Researcher: The target is a universal stress protein from Streptomycetaceae. Its site is an exposed strand edge flanked by arginine-rich helices.

The target sequence is: MPTTSARRPCPEQRVLVLVGFNGSPRGDRALAYAAGHAARTGADLLLLAADEDPALWPTHVRRRDQRVQALLRQAEAVLAGLDVRWRMQISDAAPSAALRDCARRCHADLIVVGASTARWRRLLSHRVGAALARDAPAPILVVP

The starting minibinder, 77 residues long, is: MRVFFTFDFVRPGEDPDDPELVLTLESPTPAGDAADERASRALAVAIIEATTGLSVVGNFDEFVESFTDEEIEAAAQ

This is the structural model for those sequences.
Amino acid sequence: MPTTSARRPCPEQRVLVLVGFNGSPRGDRALAYAAGHAARTGADLLLLAADEDPALWPTHVRRRDQRVQALLRQAEAVLAGLDVRWRMQISDAAPSAALRDCARRCHADLIVVGASTARWRRLLSHRVGAALARDAPAPILVVP
Amino acid sequence: MRVFFTFDFVRPGEDPDDPELVLTLESPTPAGDAADERASRALAVAIIEATTGLSVVGNFDEFVESFTDEEIEAAAQ
């Protein structure tokens, strides 16, 4: 892993923006910001959907497939008309661990997430950012 | 205790206590002020300002926060 947090030393690699995506309205705001940033900087966009609702094997498989298709449709709707190259990955891990592991594995240059409550927007955003930035390979951008 | 750089971005003329975006980076050292680290932070902030039209609040060099491990764990839940 490079010791710098900014641009990659290889000029041929595209910058990668990783965004946590769960289909909520706040998650859609985070996705829209990440997509706009990626479009303007020429970066690739990777959506990470972490499954927070584990289920027994037969039921879990059917529900997971339906959820994945719903997330894809929602992502396509939010990203419609934007000139951004994007893909999506699914993880069964806890959201913060999934984001850090994915960012490390895929060499993300920026991690974008939504905050969970409006009442504590600034304070929560600072603490969420710090919680994710701990041991993270890239900066965290929190969308309140 | 861990040290983080936190940058709040607001729309010009709007309330600085209600940021549109918050950028957070952990300092790899407690001092967190090595020249290449500072340049990296400055670049990250400049890119966000350029791509969004938002403005970072306050003095760039003074946006340092520290959190206890307990505070970080509470936010991670």

How do they meet?

Modeller: The binder's second strand pairs with the target's edge, Val22 and Thr24 making backbone hydrogen bonds to target Val142 and Ile140. Binder Leu21 and Leu23 rest on target Leu141, and acidic side chains reach toward the arginines. Every structure and shift in binding here is computed, not measured.

Researcher: How does a mutant with T24H and F67G bind compared with the start?

Modeller: It is predicted to bind more weakly. His24 keeps the strand pairing and adds contacts with target Ser125 and His126. But glycine gives up Phe67's hold on target Arg127 and Ala130, and binder Glu65 leaves target His126. Losing the ring may outweigh the gains, though the changes aren't separated.

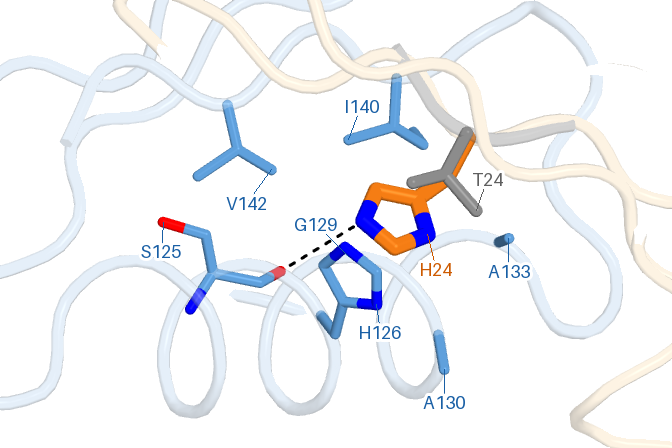
T24H near target Ser125, His126 and Gly129, with the old side chain gray, the new one orange and target residues blue. In every panel, a dashed line is a polar contact in that particular model; the text follows the consensus of the predictions, so the two can differ.

Researcher: Does the binder do better with L23F?

Modeller: No, the prediction is far worse. Leu23 lies against target Leu141 in the middle of the paired strand, and with phenylalanine no reliable complex emerges. The ring is still hydrophobic, so I suspect its size and shape don't fit.

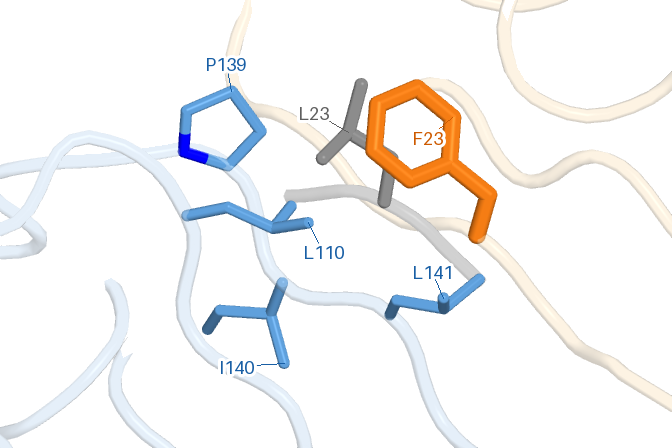
L23F beside target Leu110, Pro139 and Leu141.

Researcher: What happens to affinity with F4Y and T29S?

Modeller: Predicted affinity rises, making this the running best. In the first strand, Tyr4 keeps phenylalanine's contacts with target Ala130 and Ala133 but releases Arg134, which gains a contact with binder Glu26 and a salt bridge with Asp69. Loop position 29 has no lasting target contact either way. Neither change can take the credit alone.

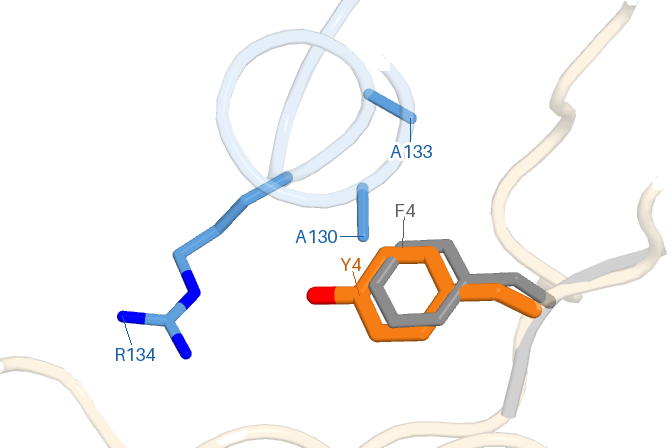
F4Y beside target Ala130, Ala133 and Arg134.

Researcher: Is the I72A mutant stronger or weaker than the running best?

Modeller: Weaker, by prediction. Alanine, in the second helix, still touches target Ala131, but binder Asp69 loses its salt bridge and Ala75 leaves target Arg127. Isoleucine's bulk may help seat this helix.

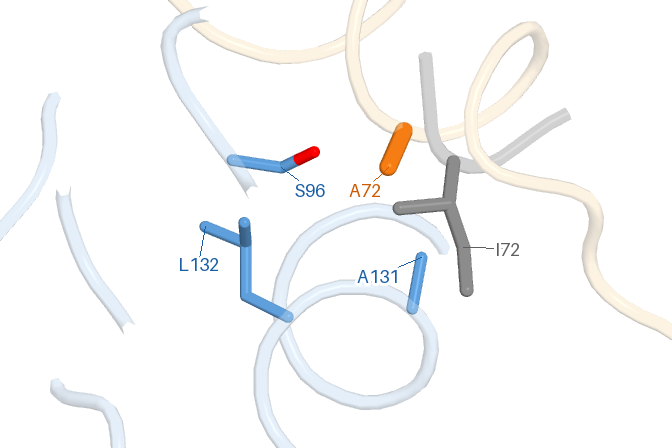
I72A near target Ala131 and Leu132, with the old binder overlaid on the new pose.

Researcher: Do R2W and L21V together impair binding?

Modeller: Yes, predicted binding is badly impaired, with no dependable placement. Binder Arg2 had a salt bridge to target Asp135, and Leu21 covered target Tyr33, Leu141 and Val143. Tryptophan lacks the charge and valine has less reach, so either could be responsible.

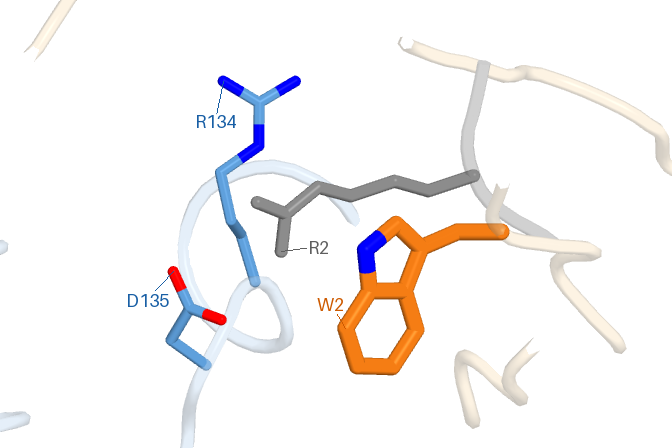
R2W near target Arg134 and Asp135, with the mutant overlaid on the earlier pose.

Researcher: Would you rate E20M with L23Q positive, negative or null for affinity?

Modeller: Strongly negative, most likely, as the prediction finds no convincing complex. Methionine cannot keep Glu20's salt bridge to target Arg29, and glutamine puts a polar amide where leucine met target Leu141. Both are plausible costs.

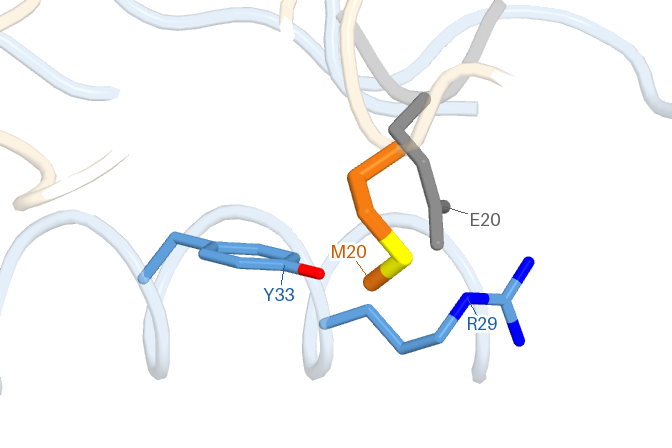
E20M near target Arg29 and Tyr33.

Researcher: How does the mutant with E65K and E71N compare with the running best?

Modeller: It is expected to bind much more weakly, and its position is unresolved. Glu65, in the third strand, hydrogen-bonded to target His126, while Glu71 only grazed target Arg127. Removing these acids and adding a lysine may be unwelcome beside such a positive surface.

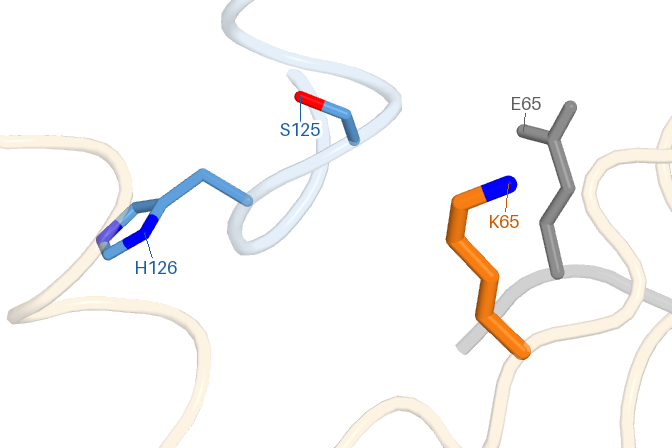
E65K near target Ser125 and His126.

Researcher: Is binding better with D18E and A76W?

Modeller: No, it is computed to be worse. Loop position 18 only brushes target Arg121 with either acid. Trp76 reaches target Gly20, Pro95, Leu99 and Val113, which alanine never held, but binder Glu65 and Ala75 lose their contacts. Reaching that patch may disturb the existing fit.

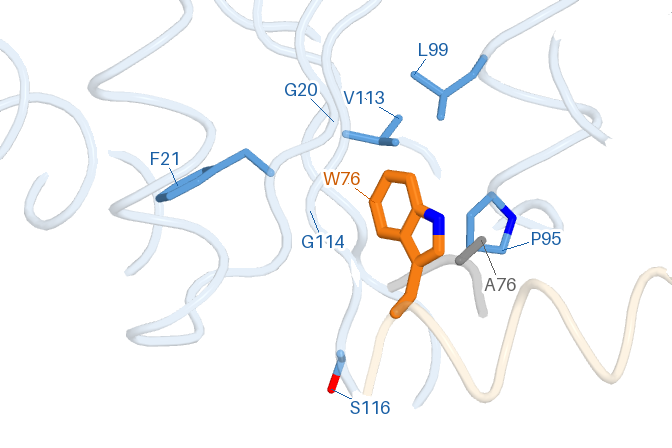
A76W among target Gly20, Pro95, Leu99 and Val113, with the old binder overlaid on the new pose.

Researcher: What do L23Q and E71Q do to affinity?

Modeller: Predicted affinity falls sharply, and no trustworthy arrangement appears. Glu71 had little hold on target Arg127, whereas Leu23 sat on target Leu141. Both mutants containing L23Q fare very poorly, which points to the polar side chain there, although it never appears alone.

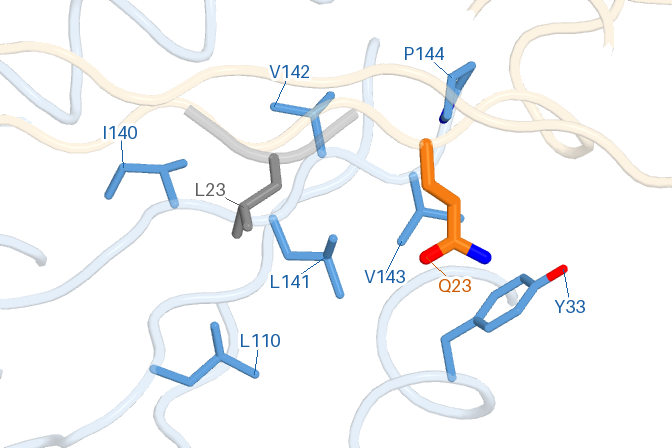
L23Q near target Leu110, Leu141 and Val143, with the mutant overlaid on the earlier pose.

Researcher: Is a mutant with Y4F and P12I stronger or weaker?

Modeller: Much weaker in the prediction, without a settled binding mode. Tyr4 touched target Ala130 and Ala133, as phenylalanine did at the start. Pro12 had no stable target contact, so contacts don't explain this. Perhaps its rigid ring shapes the binder's loop.

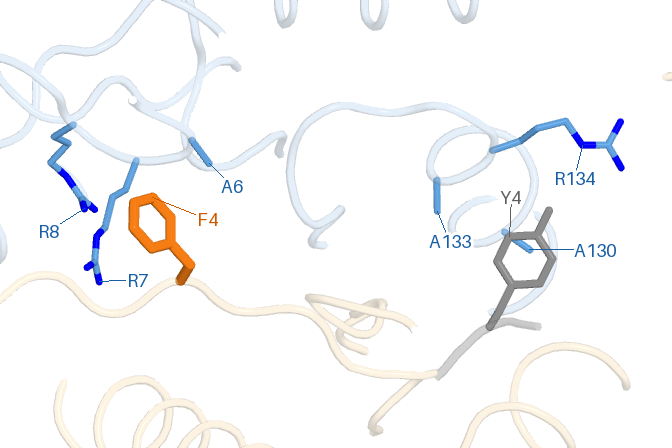
Y4F near target Ala130, Ala133 and Arg134, with the mutant overlaid on the earlier pose.

Researcher: Does D18E with Q77Y impair binding?

Modeller: Yes, modelled binding suffers. Glu18 now forms a salt bridge with target Arg121, and the previously uninvolved last residue reaches target Gly20, Ala50, Pro95 and Leu99. Yet binder Glu20, Glu65 and Ala75 lose contacts. As with Trp76, a new foothold comes with losses elsewhere, though both mutants also carry D18E.

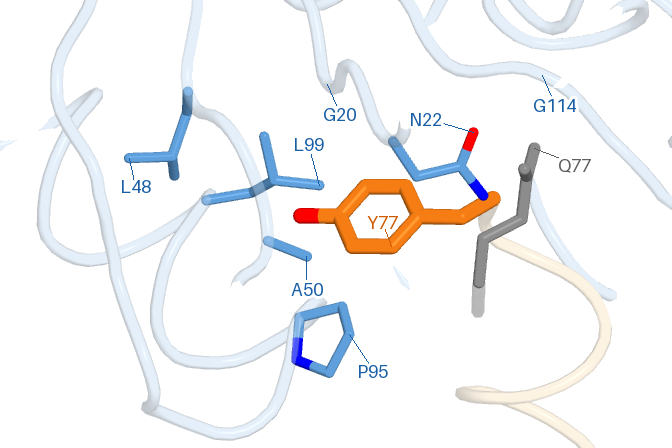
Q77Y among target Gly20, Ala50, Pro95 and Leu99, with the old binder overlaid on the new pose.

Researcher: How would you rate A75S for affinity?

Modeller: Negative, most likely, going by the prediction. Serine still meets target Arg127, but binder Phe67 loses that residue, even as Thr52 gains target Tyr33. Serine is more polar and less helix-friendly than alanine, which may unsettle this corner.

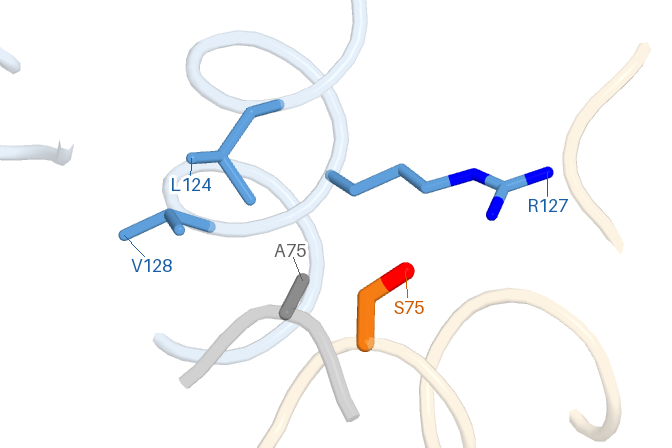
A75S beside target Leu124, Arg127 and Val128.

Researcher: How does the E65L mutant bind compared with the running best?

Modeller: It is predicted to bind far more tightly and becomes the running best. Leucine gives up the hydrogen bond to target His126 and makes no lasting contact itself. The binder shifts: Arg2 trades its salt bridge with target Asp135, and its closeness to the like-charged Arg134, for a hydrogen bond to that arginine's backbone. Binder Tyr4 bonds to the backbone of target Ala133, and Asp17 pairs with target Arg122. The benefit seems indirect, perhaps from a better-seated sheet.

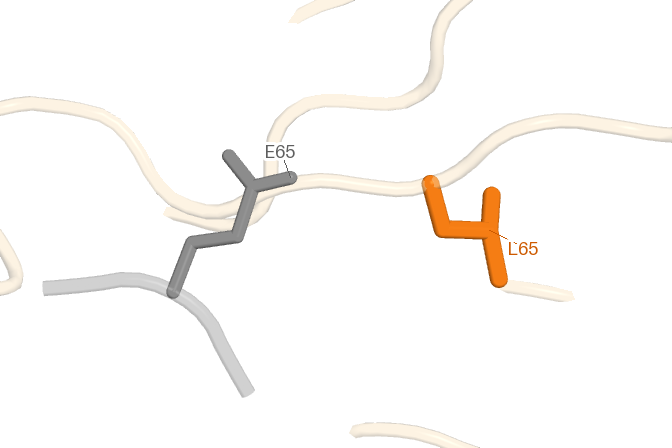
E65L, with the old binder overlaid on the new pose and no target residue close enough to draw.

Researcher: Does L43R make binding better?

Modeller: No, the prediction is about the same. Arginine reaches from the first helix to target Pro139, where leucine had no regular contact. That extra touch apparently adds little, and we keep leucine.

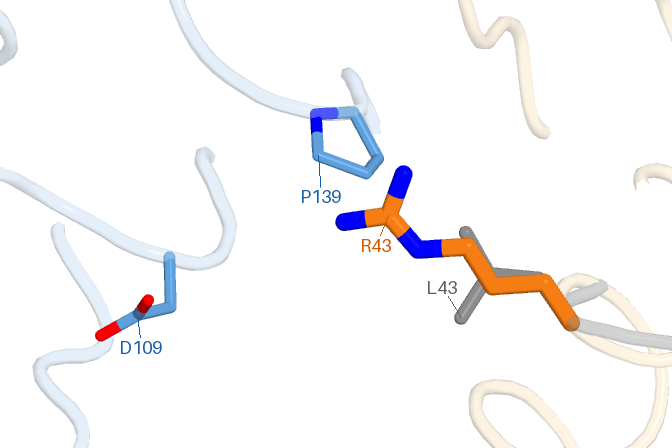
L43R near target Asp109 and Pro139.

Researcher: What happens to affinity with D17S?

Modeller: Predicted affinity holds steady, so Asp17 stays. Serine loses the salt bridge and only skims target Arg122, while binder Ala76 gains target Ala131. A salt bridge from a loop may be worth little when water competes for both charges.

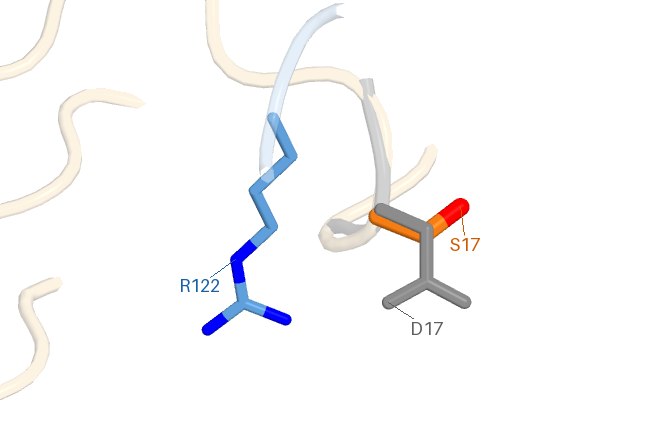
D17S beside target Arg122.

Researcher: Is a mutant with Y4F and E62V stronger or weaker?

Modeller: Stronger, as predicted, and it is the new running best. Phe4 loses tyrosine's hydrogen bond to target Ala133 but lies against both Ala133 and Arg134. Binder Thr24 also gains Ala133, and Phe67 gains target Ala130. Position 62 holds no target residue before or after, though valine may favor its strand. The changes aren't separated, but this casts more suspicion on P12I in the earlier pairing.

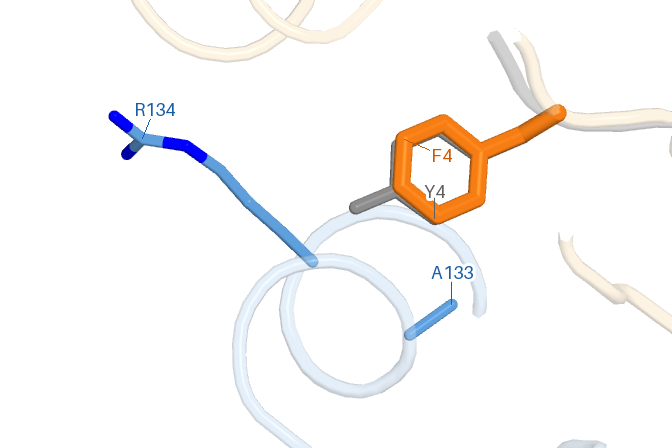
Y4F beside target Ala133 and Arg134.

Researcher: Do I48F and T51L impair binding?

Modeller: Yes, severely, according to the prediction. In the first helix, Phe48 loses isoleucine's faint contact with target Leu141. Leu51 still touches target Tyr33 and Leu141 but cannot make threonine's hydrogen bond to target His37, which binder Ala50 also leaves. The missing hydroxyl or the added bulk could be responsible.

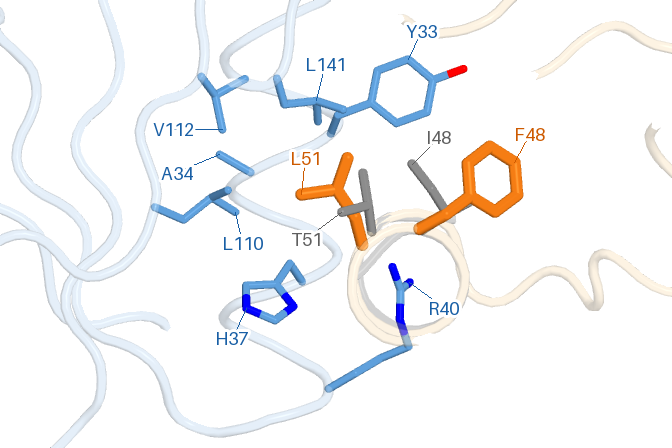
T51L and I48F near target Tyr33, His37, Arg40 and Leu141.

Researcher: How would you rate P19Y with E20F?

Modeller: Strongly negative, most likely, since no credible complex is predicted. Pro19 rested against target Arg122, and Glu20 hydrogen-bonded to target Tyr33. Large rings replace a loop-stiffening residue and an acid, possibly distorting the entry to the paired strand.

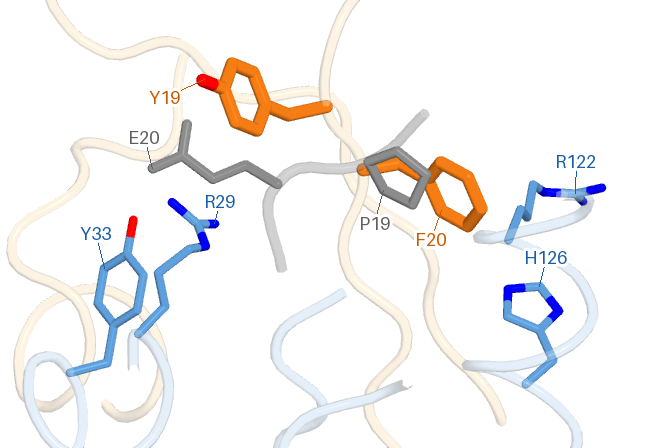
E20F and P19Y near target Arg29, Tyr33, Arg122 and His126, with the mutant overlaid on the earlier pose.

Researcher: Which design is best overall?

Modeller: The one carrying T29S, E62V and E65L, with Phe4 restored. It is predicted to bind far better than the start, with a confidently modelled interface, although none of those changed side chains holds the target directly.

Its sequence is: MRVFFTFDFVRPGEDPDDPELVLTLESPSPAGDAADERASRALAVAIIEATTGLSVVGNFDVFVLSFTDEEIEAAAQ

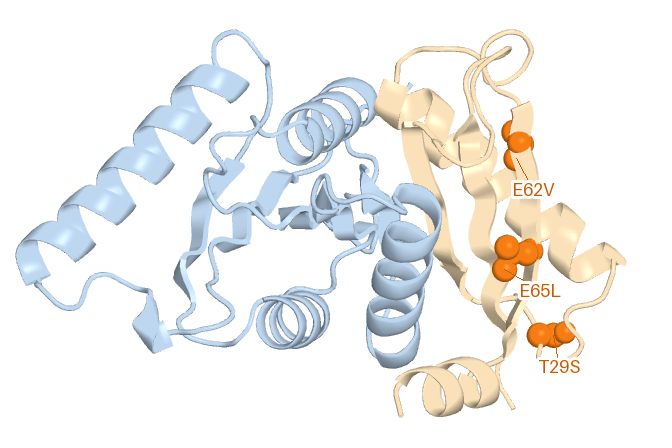
The whole final complex, with the target pale blue, the binder pale orange and side chains that differ from the start as orange spheres.

Researcher: So what does this target want from a binder?

Modeller: The predictions favor a strand paired to target Ile140 and Val142 through binder Thr24 and Val22, with leucines at 21 and 23 covering target Leu141. Leu23 looks especially particular about shape and polarity. Beside it, they favor a small hydroxyl-bearing residue, Thr51, at target His37, and Glu20 bonding to target Tyr33.

Against the target helix carrying Ala130, Ala133 and Arg134, they favor an aromatic ring at binder position 4 and hydrophobic bulk at 67 and 72. Binder Asp8, Asp18 and Glu73 complement the arginines, though Asp17's salt bridge seems dispensable. Position 65 does best as leucine, even at the cost of a hydrogen bond.

They disfavor shrinking Ile72 or making Ala75 polar. On the less certain evidence of paired changes, avoid replacing the loop prolines, putting lysine at 65, enlarging 48 and 51, or adding large rings at the C-terminus, where extra contacts come with weaker predicted binding.